Substitutions in a minibinder against an archaeal restriction enzyme domain protein

The target is a Type I restriction enzyme R protein N-terminal domain-containing protein from an archaeon.

Target sequence: MYNGTFTKAELENLINFCLQKLRRLDRYLLDEEVNERTITHKLAEYLQQQIPEFNVDCEYNRFKQRDIKDIVKRLELPKDNNNWDDTKLSPVIPDIIIHERGPHGKNILVIEVKKSSSSSSETLDRNKLIAFTTDPLNYELGLFLKIGLDNEDDIMDWYFHGARIN

Starting binder sequence: MSEEDEIFEELYRAARRNRRLFREILKIIRKMFRLLRKGELTEEELERYAEELLRLVGRNVYIKLIIFAFLEEIIEEEEERRRRQ

A model of the two together, with the target as the first chain:
Amino acid sequence: MYNGTFTKAELENLINFCLQKLRRLDRYLLDEEVNERTITHKLAEYLQQQIPEFNVDCEYNRFKQRDIKDIVKRLELPKDNNNWDDTKLSPVIPDIIIHERGPHGKNILVIEVKKSSSSSSETLDRNKLIAFTTDPLNYELGLFLKIGLDNEDDIMDWYFHGARIN
Amino acid sequence: MSEEDEIFEELYRAARRNRRLFREILKIIRKMFRLLRKGELTEEELERYAEELLRLVGRNVYIKLIIFAFLEEIIEEEEERRRRQ
């Protein structure tokens, strides 16, 4: 039985509404040279305005790079590699989440945002959504959102329980 | 215990239960960083290594999350280098 906070259709309408607002108010940000992070933050602002009862956060750190290095150290793996200390790690963070902050809060939607001009790995973004919509994070739905530039259409691919559903 | 602490403990347990696999994954990741820092990691090679890592980890979501931390950094460093050109 599906017991999610929102249906896919409700979230899709919400996302489309916010994208139209972005295009109307912030069209100059829809440029190949503008960092995806800027567009992502503006989209999250508009989403937050529409759903004040939930938290919409960007770049919400789910674990620290120290934790990964601690796992390697505790397992002594590999014994002949002691130089992970100077390896920089990025936090594993989703671009946008809709959730309830705090312990035991609901994880409602996770969004990975990409511009149509980007050549960077969509495979990684899609695999992140597969992982985020399963244990332990259990986001109710995941969205791969590719924002169209230069008259390209937006792409919205939805994820549920570790699988694409559209 | 916080949600982050619970996730860390699950990450640790998954790596411990799959120590040999985790070691193989770290070897591939180390090679990717070495090539990246020498300027020898092409975008095609990055995609191939990422696909190999994801195939090796299979359904182990906890180890997959660990892989993402490394892959995100590799991709960020590669994109930063490209922007500076």

The structures and binding effects described here may be plausible, but all are computed rather than measured.

Q: The binder's L54, in helix 3, rests against the target's N127. What does L to F at position 54 do?

A: It is predicted to be very helpful, and this variant becomes the incumbent. F54 keeps the contact with N127 and also reaches the target's T123 and L124. The broader ring probably covers more of this target helix than leucine can.

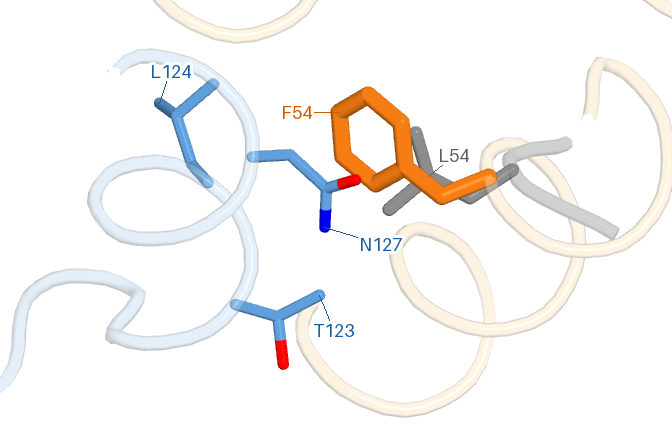
L to F at position 54 beside target T123, L124 and N127, with the old side chain gray, the new one orange and target residues blue. Each close-up shows one of several predicted models, with close polar atoms joined by dashes; the text follows the consensus of the predictions, so the two can differ.

Q: Binder A15 grazes target I71 and L75, while binder I29 lies against target W84. What follows from A to Y at position 15 with I to R at position 29?

A: The pair is predicted to be very harmful and is dropped. Y15 meets target L77 and R29 stays on W84, but binder E9 loses a salt bridge to target R74. Tyrosine may crowd helix 1, though either substitution could be responsible.

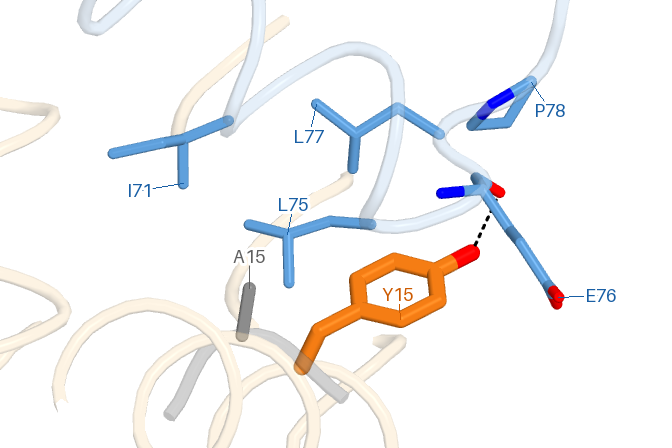
A to Y at position 15, with target I71, L75 and L77.

Q: Binder R19 touches target L75 and hydrogen-bonds to its backbone, and binder I66 contacts target I68. How does R to F at position 19 fare with I to L at position 66?

A: This variant is predicted to be severely harmful, so the incumbent stays. The binder cannot be placed reliably, leaving no new contacts to read. A phenylalanine side chain cannot supply arginine's hydrogen bond, which may be part of the cause.

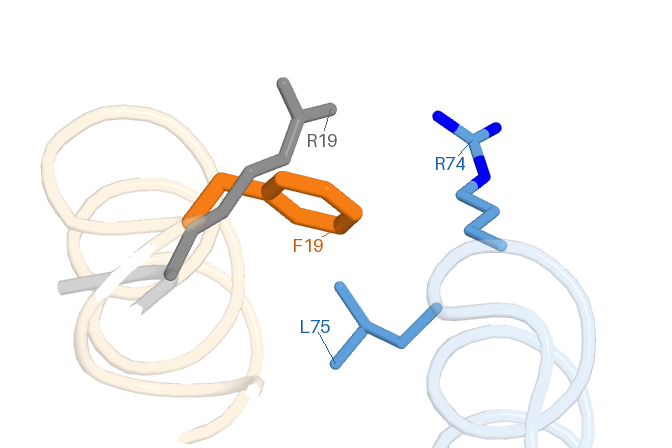
R to F at position 19, near target R74 and L75.

Q: What about E to A at position 4 with L to R at position 26? Binder E4 forms a salt bridge with target K64, and binder L26 leans on target W84.

A: Together they are predicted to be very harmful, and neither is kept. A4 only skims target R62, while R26 contacts target L77 and hydrogen-bonds to the backbone of L75. The binder shifts, perhaps because it loses both a charge pair and a nonpolar contact.

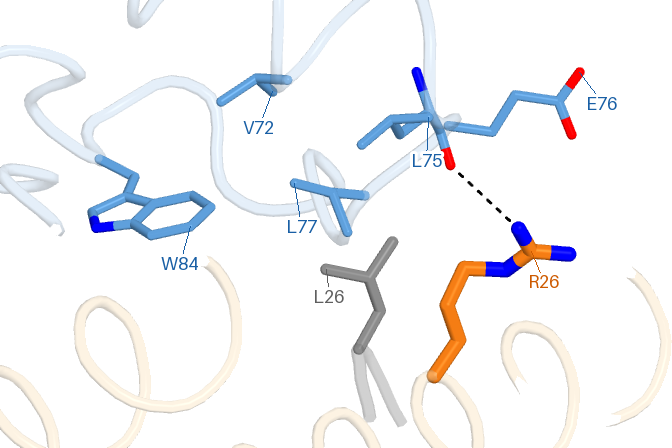
L to R at position 26, among target V72, L75, L77 and W84.

Q: In helix 4, binder F68 nestles among target V92, L124, N127, K128 and A131, and binder E72 touches L124 and pairs with the charge of K128. What comes of F to W at position 68 plus E to D at position 72?

A: The combination is predicted to be highly harmful and is discarded. No dependable arrangement of the complex emerges. Although both substitutions look conservative, tryptophan may be too bulky for the site, or aspartate too short to reach the lysine.

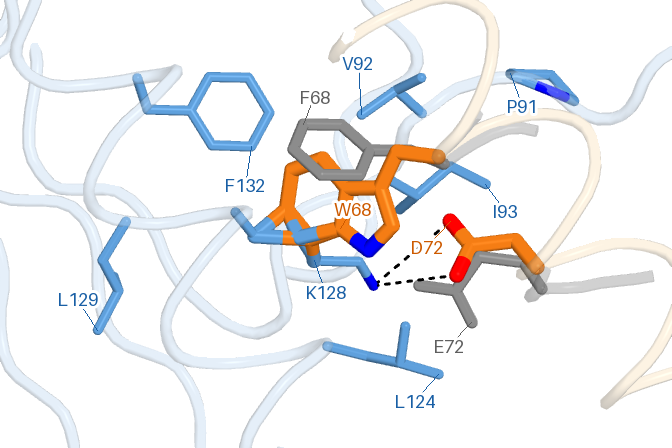
F to W at position 68 and E to D at position 72, with target V92, L124, K128 and F132.

Q: Binder I66 and A69 both touch target I68. What happens with I to G at position 66 and A to Q at position 69?

A: The incumbent holds, as the change is predicted to be very harmful. The binder's placement is too uncertain to explain why. Glycine may loosen helix 4, and glutamine may not fit where alanine does.

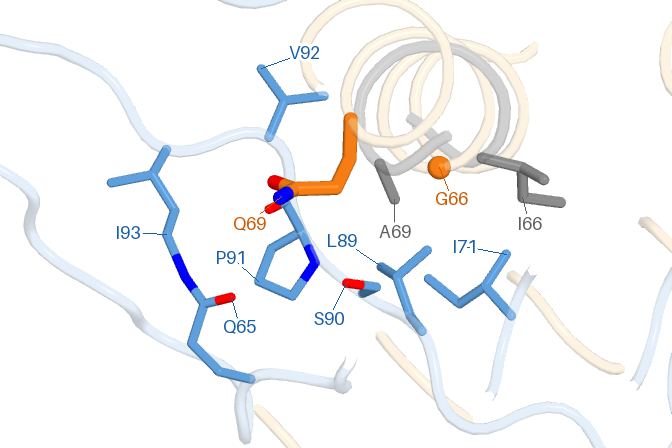
I to G at position 66 and A to Q at position 69, near target I71, L89, P91 and V92.

Q: Binder E51 contacts target T123, and binder F68 sits among target V92, L124, N127, K128 and A131. What is the effect of E to D at position 51 with F to L at position 68?

A: It is predicted to be harmful, and the variant is set aside. D51 scarcely reaches T123, and L68 loses A131 while keeping its other partners. Both smaller side chains seem to cover the target helix less fully, but their effects cannot be separated.

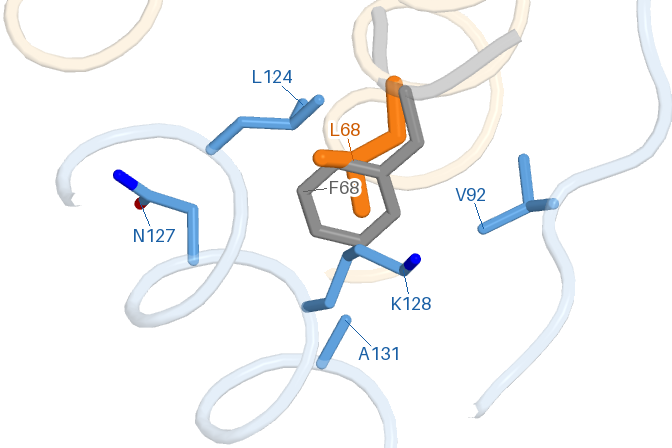
F to L at position 68, with target V92, L124, N127, K128 and A131.

Q: Binder R23, in helix 2, lies along target L77. How does R to E at position 23 turn out?

A: The charge reversal is predicted to be harmful, so arginine stays. E23 still touches L77, but binder L11, R19 and F22 lose packing against target I71, L75 and V72, respectively. The cost may lie in this looser hydrophobic patch, since the local contact does not explain it.

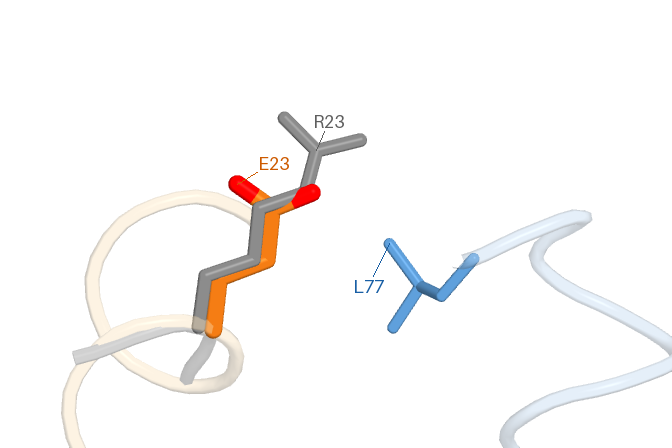
R to E at position 23, beside target L77.

Q: Binder E72 touches target L124 and makes a salt bridge with K128. What does E to Q at position 72 do by itself?

A: This substitution is predicted to be very harmful and is not adopted. Q72 leaves both partners for target S90. Glutamine is about the size of glutamate, which suggests that the negative charge facing K128 is what matters.

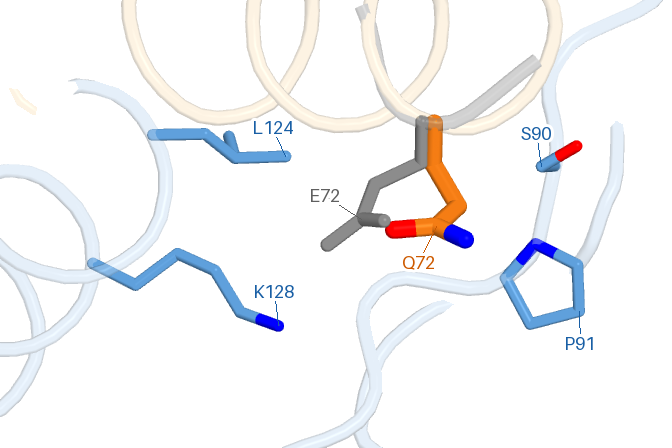
E to Q at position 72, with target S90, L124 and K128.

Q: Binder R19 hydrogen-bonds to the backbone of target L75, and binder F68 lies between target V92 and the helix carrying A131. What results from R to L at position 19 with F to D at position 68?

A: The result is predicted to be severely harmful, leaving the incumbent in place. There is no trustworthy model of the contacts. Putting a carboxylate in the ring's largely nonpolar site is probably costly, and losing arginine's hydrogen bond may add to that.

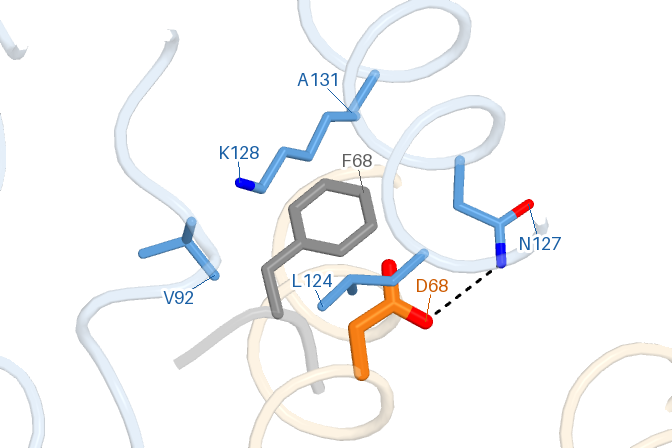
F to D at position 68, among target V92, L124, N127, K128 and A131.

Q: Binder E47, in helix 3, hydrogen-bonds to target S121 and T123, including the backbone of T123. What about E to Y at position 47?

A: Tyrosine is predicted to be very harmful here and is rejected. It lies against target S120, S121 and L124 but makes none of those hydrogen bonds. A carboxylate likely suits the start of this target helix, where hydroxyls and backbone amides offer donors.

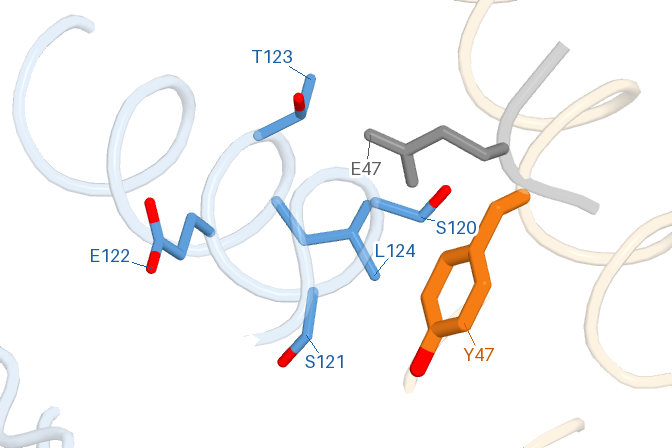
E to Y at position 47, alongside target S120 through L124.

Q: Binder I7, in helix 1, touches target F63, and binder R30, in helix 2, rests on target W84. What do I to Y at position 7 and R to N at position 30 bring?

A: They are predicted to be very helpful, and both join F54 in the new incumbent. Y7 contacts target F63 and P91. N30 touches target N82 and W84 and hydrogen-bonds to N83 and to the backbones of N81 and N83. The ring plausibly bridges two loop segments while the short amide secures a loop backbone, though the credit cannot be divided.

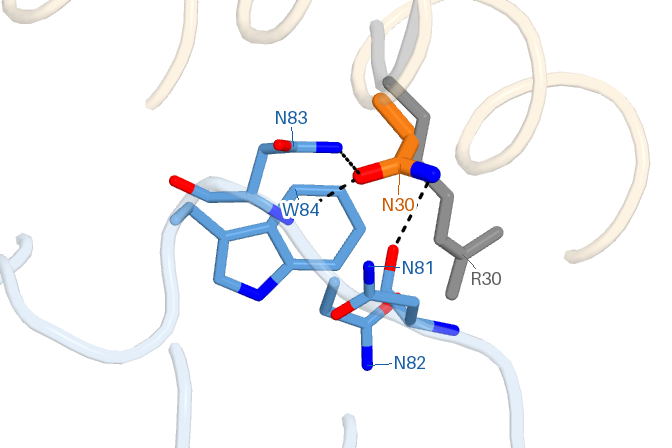
R to N at position 30, with target N81, N82, N83 and W84.

Q: Binder R34 lies against target N83. What is the effect of R to K at position 34?

A: It is predicted to be harmless, with essentially no change, and the incumbent keeps arginine. K34 only brushes N83, so that contact probably matters little, or new contacts from helix 3 offset it.

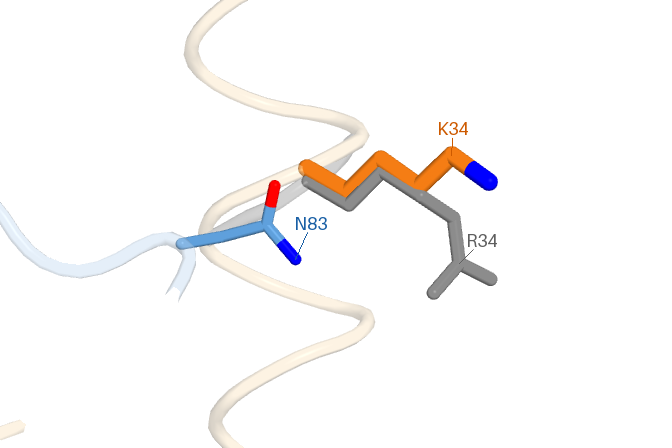
R to K at position 34, next to target N83.

Q: Binder E4 now contacts target F63, Q65 and R66 and hydrogen-bonds to the backbone from K64 to R66. How does E to R at position 4 fare?

A: Arginine is predicted to be harmful, so glutamate remains. R4 makes only glancing contact with target R62, and binder Y7 loses target P91. The loop's backbone amides apparently need an acceptor, which an arginine side chain cannot provide.

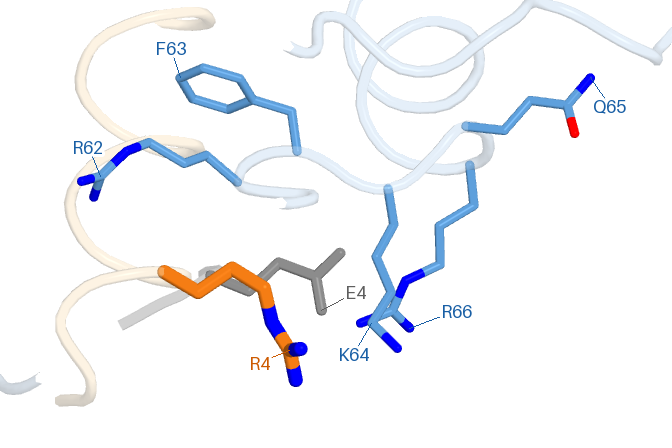
E to R at position 4, beside target R62 through R66.

Q: Binder A50 hardly reaches target T123, and binder I75 just skims target S121 and L124. What follows from A to L at position 50 with I to D at position 75?

A: This pair is predicted to be very harmful and is not carried forward. L50 meets T123, while D75 touches target S120 and hydrogen-bonds to the backbone of S121. These gains do not explain the outcome. Binder E3 and E4 both lose target F63, so the cost may fall on helix 1.

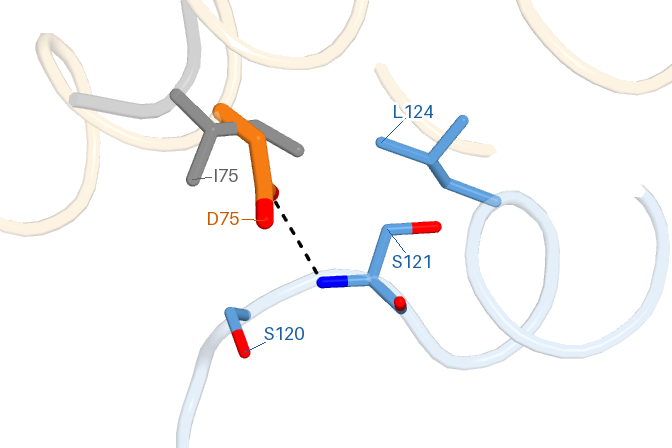
I to D at position 75, with target S120, S121 and L124.

Q: Binder Y7 spans target F63 and P91. What does Y to L at position 7 do?

A: The incumbent stays, because leucine is predicted to be harmful. L7 keeps F63 but misses P91, as isoleucine does, and binder E4 loses hydrogen bonds to the backbone of target K64 and Q65. Tyrosine's longer reach probably helps seat helix 1.

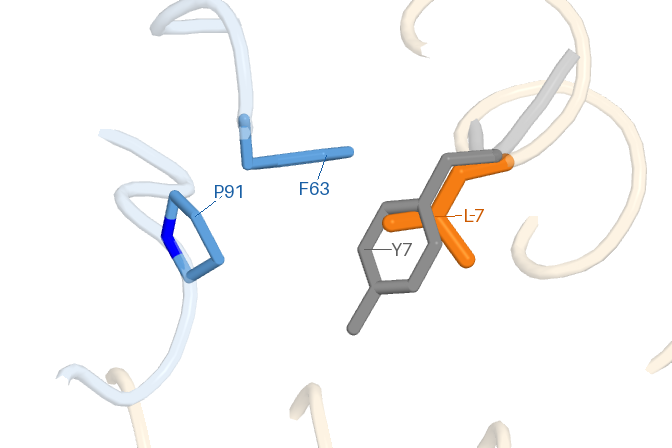
Y to L at position 7, near target F63 and P91.

Q: Binder E43 hydrogen-bonds to target S119, and binder F54 covers target T123, L124 and N127. What comes of E to M at position 43 with F to L at position 54?

A: The variant is predicted to be harmful and is dropped. M43 loses the hydrogen bond and merely grazes target S118 and S120, while L54 keeps only a faint contact with N127. This fits the earlier gain from phenylalanine, although methionine may share the blame.

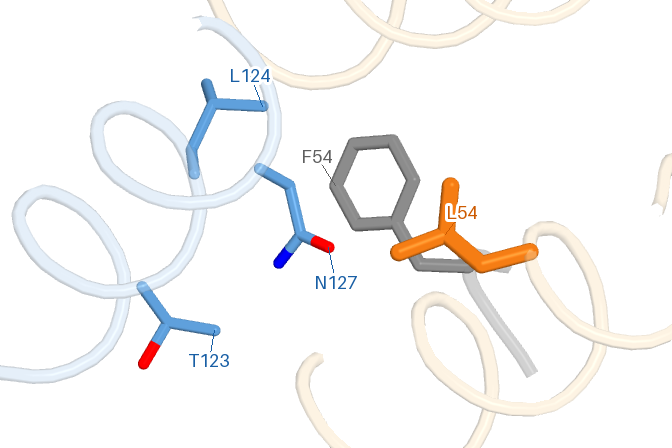
F to L at position 54, with target T123, L124 and N127.

The best design overall carries I to Y at position 7, R to N at position 30 and L to F at position 54. It is predicted to be far better than the start, with a confidently modelled interface.

Final binder sequence: MSEEDEYFEELYRAARRNRRLFREILKIINKMFRLLRKGELTEEELERYAEELFRLVGRNVYIKLIIFAFLEEIIEEEEERRRRQ

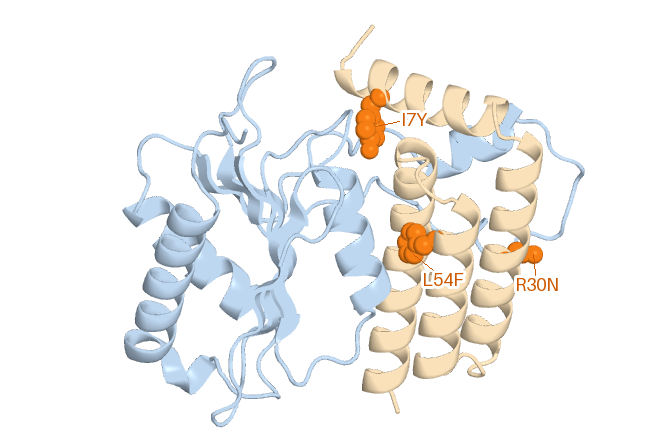
The whole final complex, with the target pale blue, the binder pale orange and the substituted side chains Y7, N30 and F54 as orange spheres.

The predictions favor phenylalanine at binder positions 54 and 68, against the target helix bearing L124 and N127, and tyrosine at position 7, across target F63 and P91. They also favor glutamate at binder position 72 for target K128, at 47 for target S121 and T123, and at 4 for the target backbone from K64 to R66. Asparagine at binder position 30 appears to suit the target loop around N83, though it is never tested alone.

The predictions argue against replacing those glutamates, trading the rings for leucine or reversing the charge of binder R23, whereas position 34 accepts lysine. Paired substitutions suggest, less firmly, keeping binder R19, nonpolar side chains at 26, 29, 66 and 75, and small ones at 15, 50 and 69.